# Changing a nanobody against a ribonuclease HI family protein

The target is a ribonuclease HI family protein from Chthonomonadales.

Target sequence: MSLSQTGGSEKKVGESTSKFWKAWVDGAARGNPGPAGIGVHIEDADGKVLKEVGEPLGRTTNNVAEYSAMVRALEEALALGCAHLLVYTDSELMAHQINGKYAVKAVHLKPMFARVQQLLAHFDSVKVQHVRRELNKKADALSNVGADAVQ

Starting nanobody, numbered sequentially along its chain: QVQLQESGGGLVQAGDSLRLSCAASGRTSSILTMGWFRQAPGKEREFVAASGINPYYADSVKGRFTISRNNAKNTVYLQMNSLKPEDTAVYYCVAANFFLPRGAMRADSYDYWGQGTQVTVSS

Every structure here is predicted, and every binding outcome is inferred from those structures rather than measured.

## Step 1: Y110L

Q: Does Y110L, in the binder's CDR3, leave binding intact?

A: No, it impairs predicted binding, so the starting design remains the incumbent. Neither residue holds a steady contact with the target, yet the pose shifts and binder R102 loses its backbone hydrogen bond to target F123. The tyrosine may help support the loop.

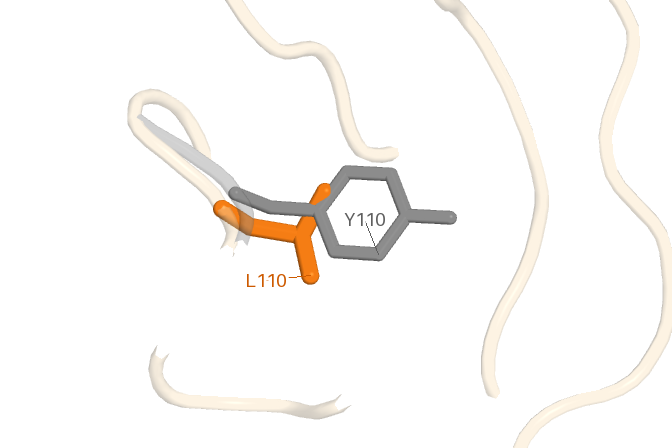
Y110L, with the old binder laid onto the new pose, the old side chain gray and the new orange; target residues, blue in other close-ups, are too distant to draw. Here and below, any dashes link polar atoms that lie close in one sampled model; only those that persist from model to model count as bonds in the text.

## Step 2: F99L/Y110L/Y112H

Q: Does F99L/Y110L/Y112H, all in CDR3, disrupt association with the target?

A: Yes, predicted association is severely disrupted, and the incumbent stays. Binder F99 normally rests against target N99 and pairs backbones with target V126, while binder Y112 grazes target E10 and K11. The variant cannot be placed reliably, and although Y110L hurts alone, the blame cannot be apportioned.

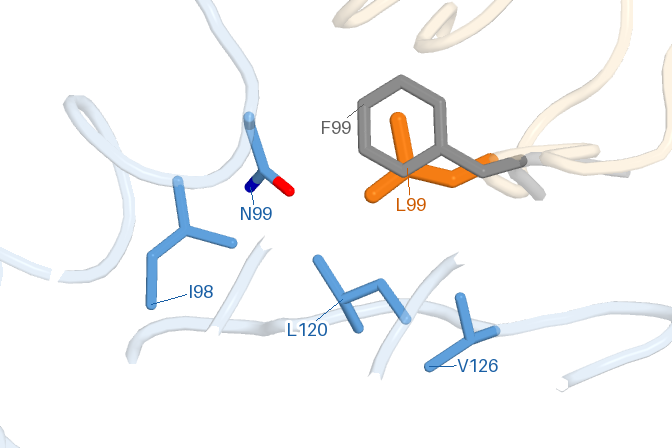
F99L with target I98, N99, L120 and V126.

## Step 3: S29D

Q: If S29D were adopted in CDR1, would it be worth keeping?

A: Not especially; predicted binding barely changes, and it is set aside. The pose moves, but aspartate, like serine, only brushes target K101. A nearby opposite charge does not guarantee a salt bridge.

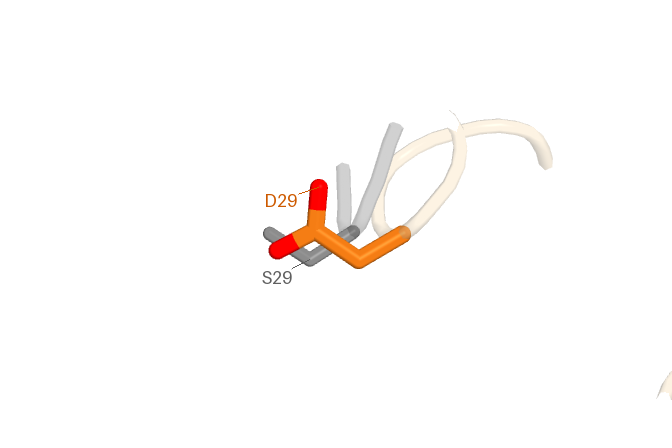
S29D, with no target residue near enough to draw.

## Step 4: L100W

Q: How does L100W, in CDR3, look for binding?

A: Poor; modelled binding deteriorates sharply, so leucine stays. Both side chains lie against target S125, and the shifted pose even adds contacts elsewhere. The contacts do not explain the loss, though the bulky ring may fit awkwardly.

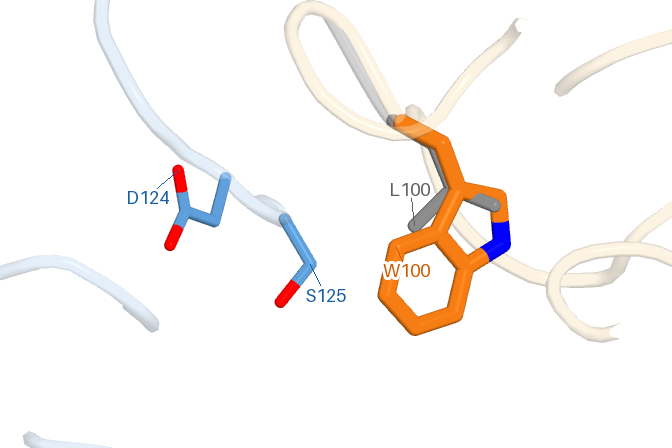
L100W beside target D124 and S125.

## Step 5: G103L

Q: What is the expected binding outcome of G103L, in CDR3?

A: Probably greatly diminished binding, so it is dropped. Binder G103 makes a backbone hydrogen bond with target D124, whereas the leucine variant finds no convincing pose. There may be too little room for a large side chain.

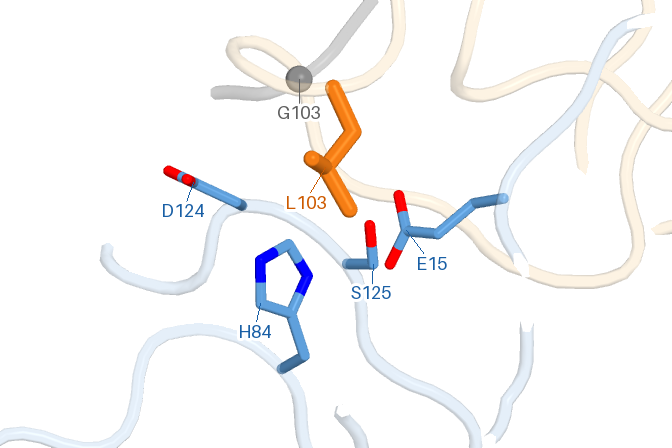
G103L laid onto the earlier pose, with target E15, H84, D124 and S125.

## Step 6: N97T

Q: Does N97T, in CDR3, leave binding intact?

A: Yes, predicted binding is essentially untouched, and the incumbent stands. Either small polar residue only skims target K127. The pose shifts and the backbone of binder S29 gains a hydrogen bond to target K101, without evident benefit.

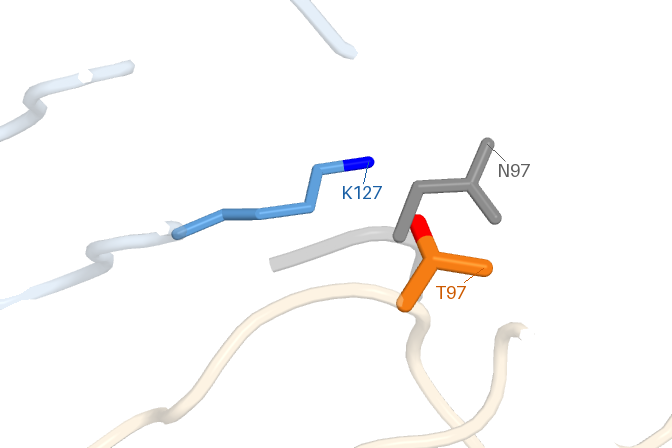
N97T near target K127.

## Step 7: Y110F

Q: Does Y110F disrupt the binder's association with the target?

A: Yes, heavily in the prediction, so tyrosine stays. Phenylalanine grazes target V13 and G14, and as the pose shifts, packing against target V126 passes from binder P101 to F99. Since keeping the ring is not enough, the hydroxyl may matter, perhaps for the loop's shape.

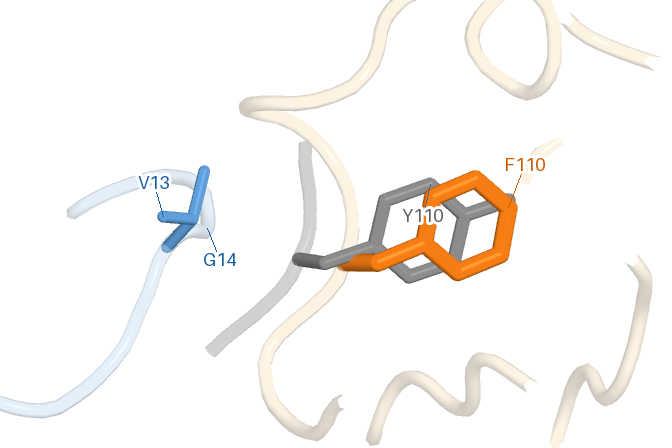
Y110F near target V13 and G14.

## Step 8: L32N

Q: Would L32N, in CDR1, be worth keeping?

A: No, predicted binding declines with it. Leucine nestles against target N99 and K127, while asparagine scarcely reaches K127 in an altered pose. A lysine has a long hydrocarbon stem, which plausibly suits a nonpolar partner.

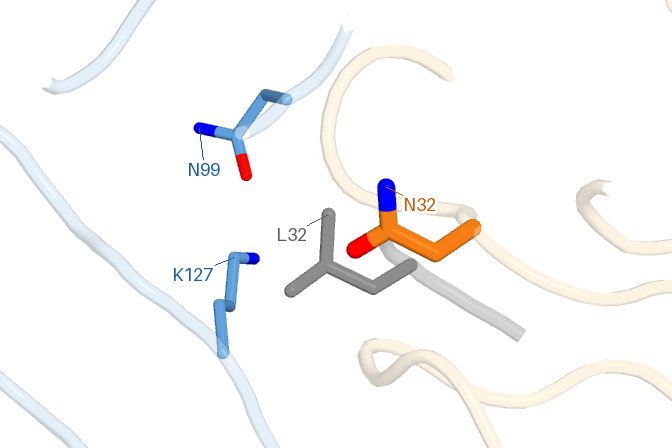
L32N with target N99 and K127.

## Step 9: F99I

Q: How does F99I look for binding?

A: Unremarkable, with predicted binding about level, so phenylalanine stays. Isoleucine keeps the backbone hydrogen bond with target V126 and leans on that valine instead of target N99, while binder P101 reaches target L120. The new hydrophobic contacts may offset the lost ring.

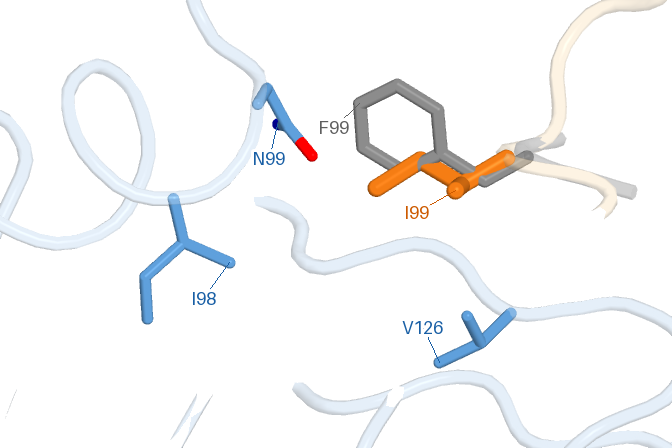
F99I with target I98, N99 and V126.

## Step 10: I53L

Q: What is the expected binding outcome of I53L, in CDR2?

A: Probably improved binding, and this variant becomes the incumbent. Isoleucine hardly meets target Q117, but leucine settles against L120 on the same helix, suggesting that its branching better suits this hydrophobic spot. The pose also shifts, adding hydrogen bonds from binder R102 to the backbone of target H122, and from the backbone of binder D108 to target K11.

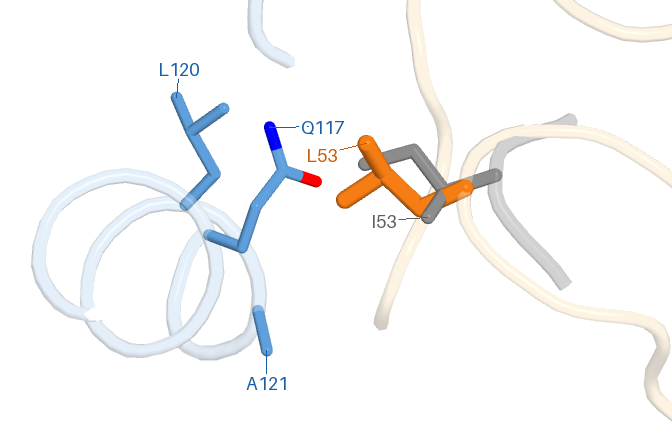
I53L with target Q117, L120 and A121.

## Step 11: L53V/R102S/G103R

Q: Does L53V/R102S/G103R leave binding intact?

A: No, it badly impairs predicted binding, and the I53L incumbent stays. The changes shorten the side chain touching target L120, remove an arginine that lies along the target's H122–D124 loop and forms a salt bridge with D124, and add bulk at binder position 103. No dependable pose emerges, and any of these could be responsible.

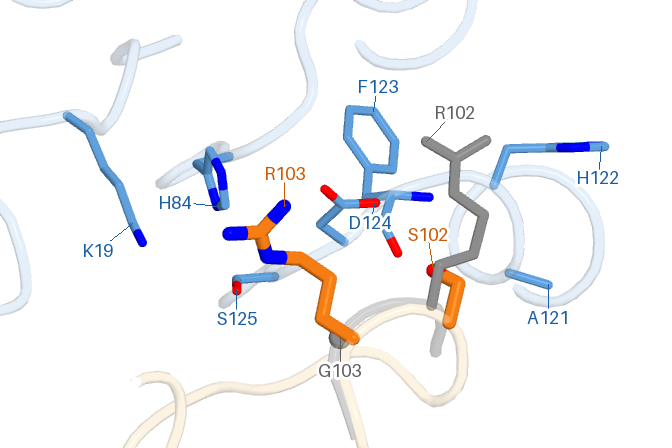
R102S/G103R laid onto the earlier pose, with target K19, H84 and A121 through S125.

## Step 12: F99I/G103D/Y110D

Q: Does F99I/G103D/Y110D disrupt association?

A: Yes, computed association suffers greatly, and the set is discarded. In the incumbent, the backbones at these positions bond to target V126, D124 and K11 respectively; the variant's placement is uncertain. F99I alone is neutral in the starting design, so suspicion falls on the aspartates, one of which might repel target D124.

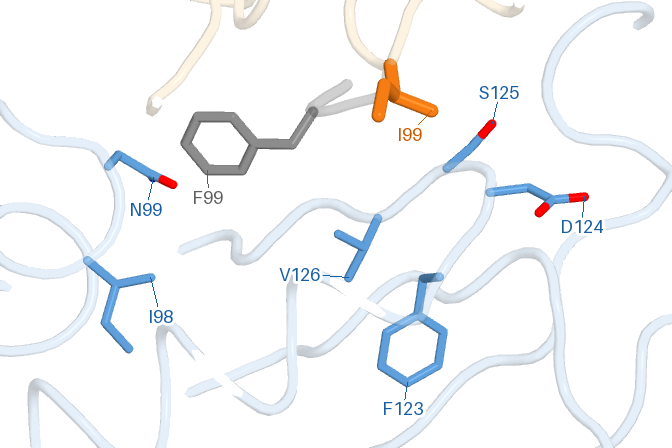
F99I laid onto the earlier pose, with target I98, N99 and F123 through V126.

## Step 13: Y110D

Q: If Y110D alone were adopted, would it be worth keeping?

A: No, predicted binding declines steeply. The residue trades its backbone hydrogen bond to target K11 for packing and a hydrogen bond with target S16. Meanwhile the pose shifts, and binder R102 and G103 lose their backbone pairing with target F123 and D124. That pairing seems worth more than the new contact.

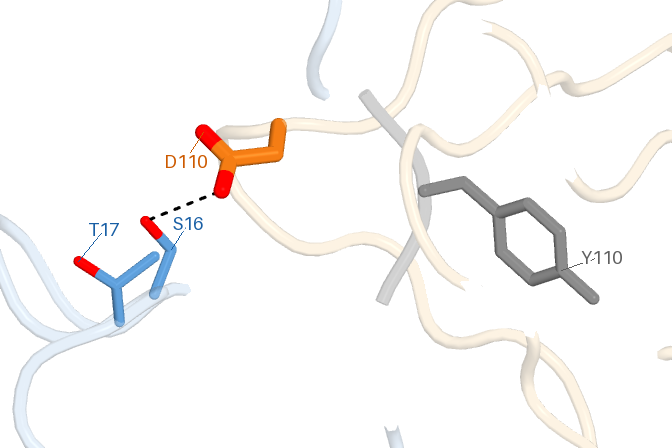
Y110D with target S16 and T17, the old binder laid onto the new pose.

## Step 14: L32V/N97D/M105D

Q: How does L32V/N97D/M105D, spanning CDR1 and CDR3, look for binding?

A: Poor; predicted binding deteriorates greatly, and the incumbent holds. The shorter valine loses leucine's packing against target N99 and K127, and binder D108 loses its bond to target K11. Binder position 97 still only brushes target K127, and position 105 has no lasting contact either way. The lost packing echoes L32N, but no change is isolated here.

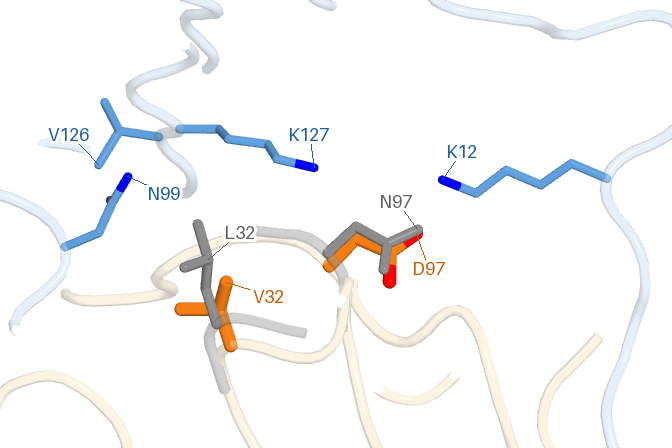
L32V/N97D with target K12, N99, V126 and K127.

## Step 15: G103S

Q: What is the expected binding outcome of G103S?

A: Probably improved binding, and it joins I53L in the incumbent. Where glycine pairs backbones with target D124, serine hydrogen-bonds to that backbone and also packs against the residue, although binder D108 lets go of target K11. Serine appears small enough to fit where leucine may not, and its uncharged hydroxyl can donate a hydrogen bond.

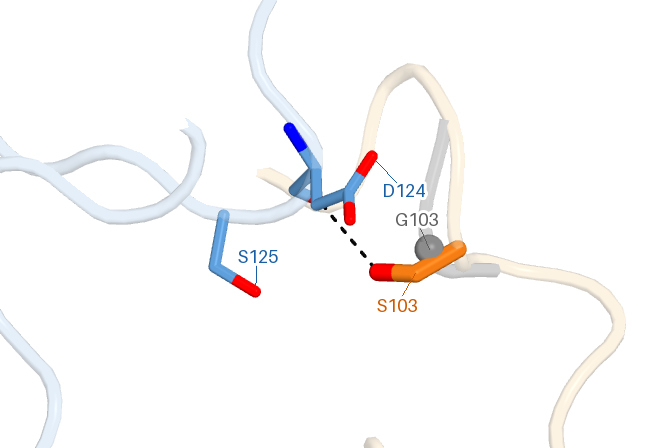
G103S beside target D124 and S125.

## Step 16: S29D/N54F/F98W

Q: Does S29D/N54F/F98W, one change in each CDR, leave binding intact?

A: Yes, and it improves predicted binding, so all three enter the incumbent. In a shifted pose, binder W98 keeps phenylalanine's contacts with target F20, V126 and K127, gives up T17, and adds the strand residues L85, L86 and S125. Binder F54 rests on target A121, where asparagine has no steady partner. Binder D29 merely grazes target K101, losing serine's backbone bond to it.

Wider hydrophobic packing is a plausible cause, especially as S29D alone is neutral in the starting design, but neither aromatic change is tested separately.

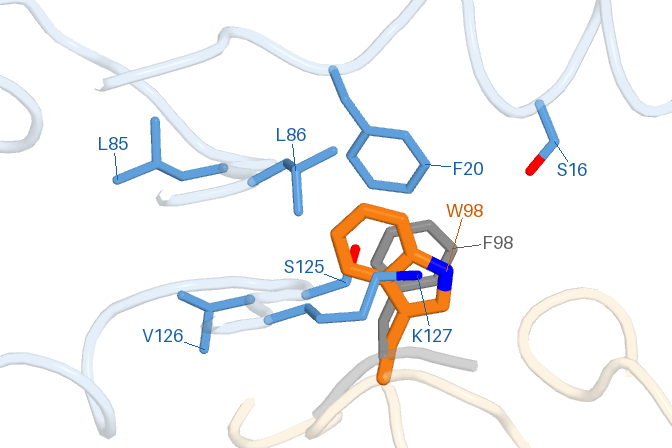
F98W with target F20, L85, L86 and S125 through K127.

## Step 17: P101K/R102L/S103T

Q: Does P101K/R102L/S103T, in CDR3, disrupt association?

A: Yes, predicted association is strongly disrupted, and the incumbent stays. Proline's packing against target A121 and V126 gives way to lysine's packing and backbone pairing with target D124. Leucine loses arginine's whole hold on target H122–D124, while threonine keeps only the hydrogen bond to D124. Binder L100 also leaves target S125. The loop seems to slip along the target, though no single change can be blamed.

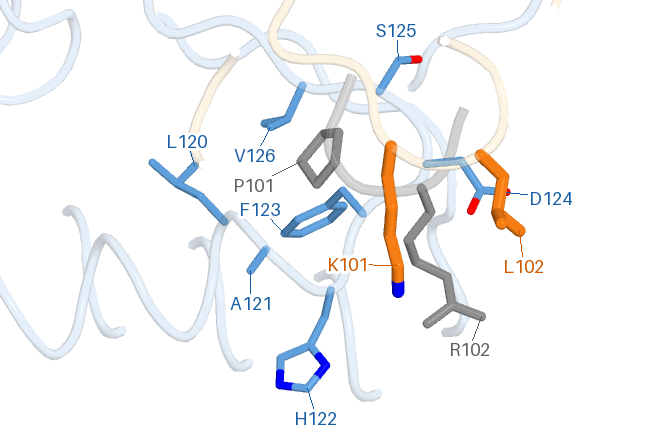
P101K/R102L with target L120 through V126.

## The resulting design

The best design overall carries S29D/I53L/N54F/F98W/G103S. It is predicted to bind far better than the start, with a confidently modelled interface.

Final sequence: QVQLQESGGGLVQAGDSLRLSCAASGRTDSILTMGWFRQAPGKEREFVAASGLFPYYADSVKGRFTISRNNAKNTVYLQMNSLKPEDTAVYYCVAANWFLPRSAMRADSYDYWGQGTQVTVSS

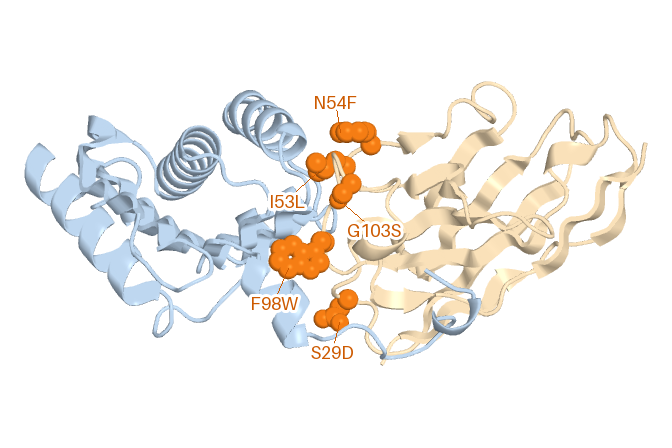
The whole final complex, with the target pale blue, the binder pale orange and side chains that differ from the start as orange spheres.

## What this target wants

The predictions favor a CDR3 that runs along target H122–K127, with binder F99 and R102 pairing backbones with target V126 and F123. Binder position 99 also accepts isoleucine. Position 100 prefers leucine to tryptophan, P101 and R102 seem best retained, and position 103 does best with a small, polar serine against target D124.

Around this stretch, they favor hydrophobic packing: binder L32 against target N99 and K127, and binder L53 against target L120. As part of a joint change, they also favor binder F54 on target A121 and binder W98 among target F20, L85 and L86.

They argue against bulk at binder position 103 and, less certainly, charge there, and against a polar or possibly a shorter residue at 32. They also disfavor every replacement tried for binder Y110, a reminder that a residue with little target contact is not necessarily free to change.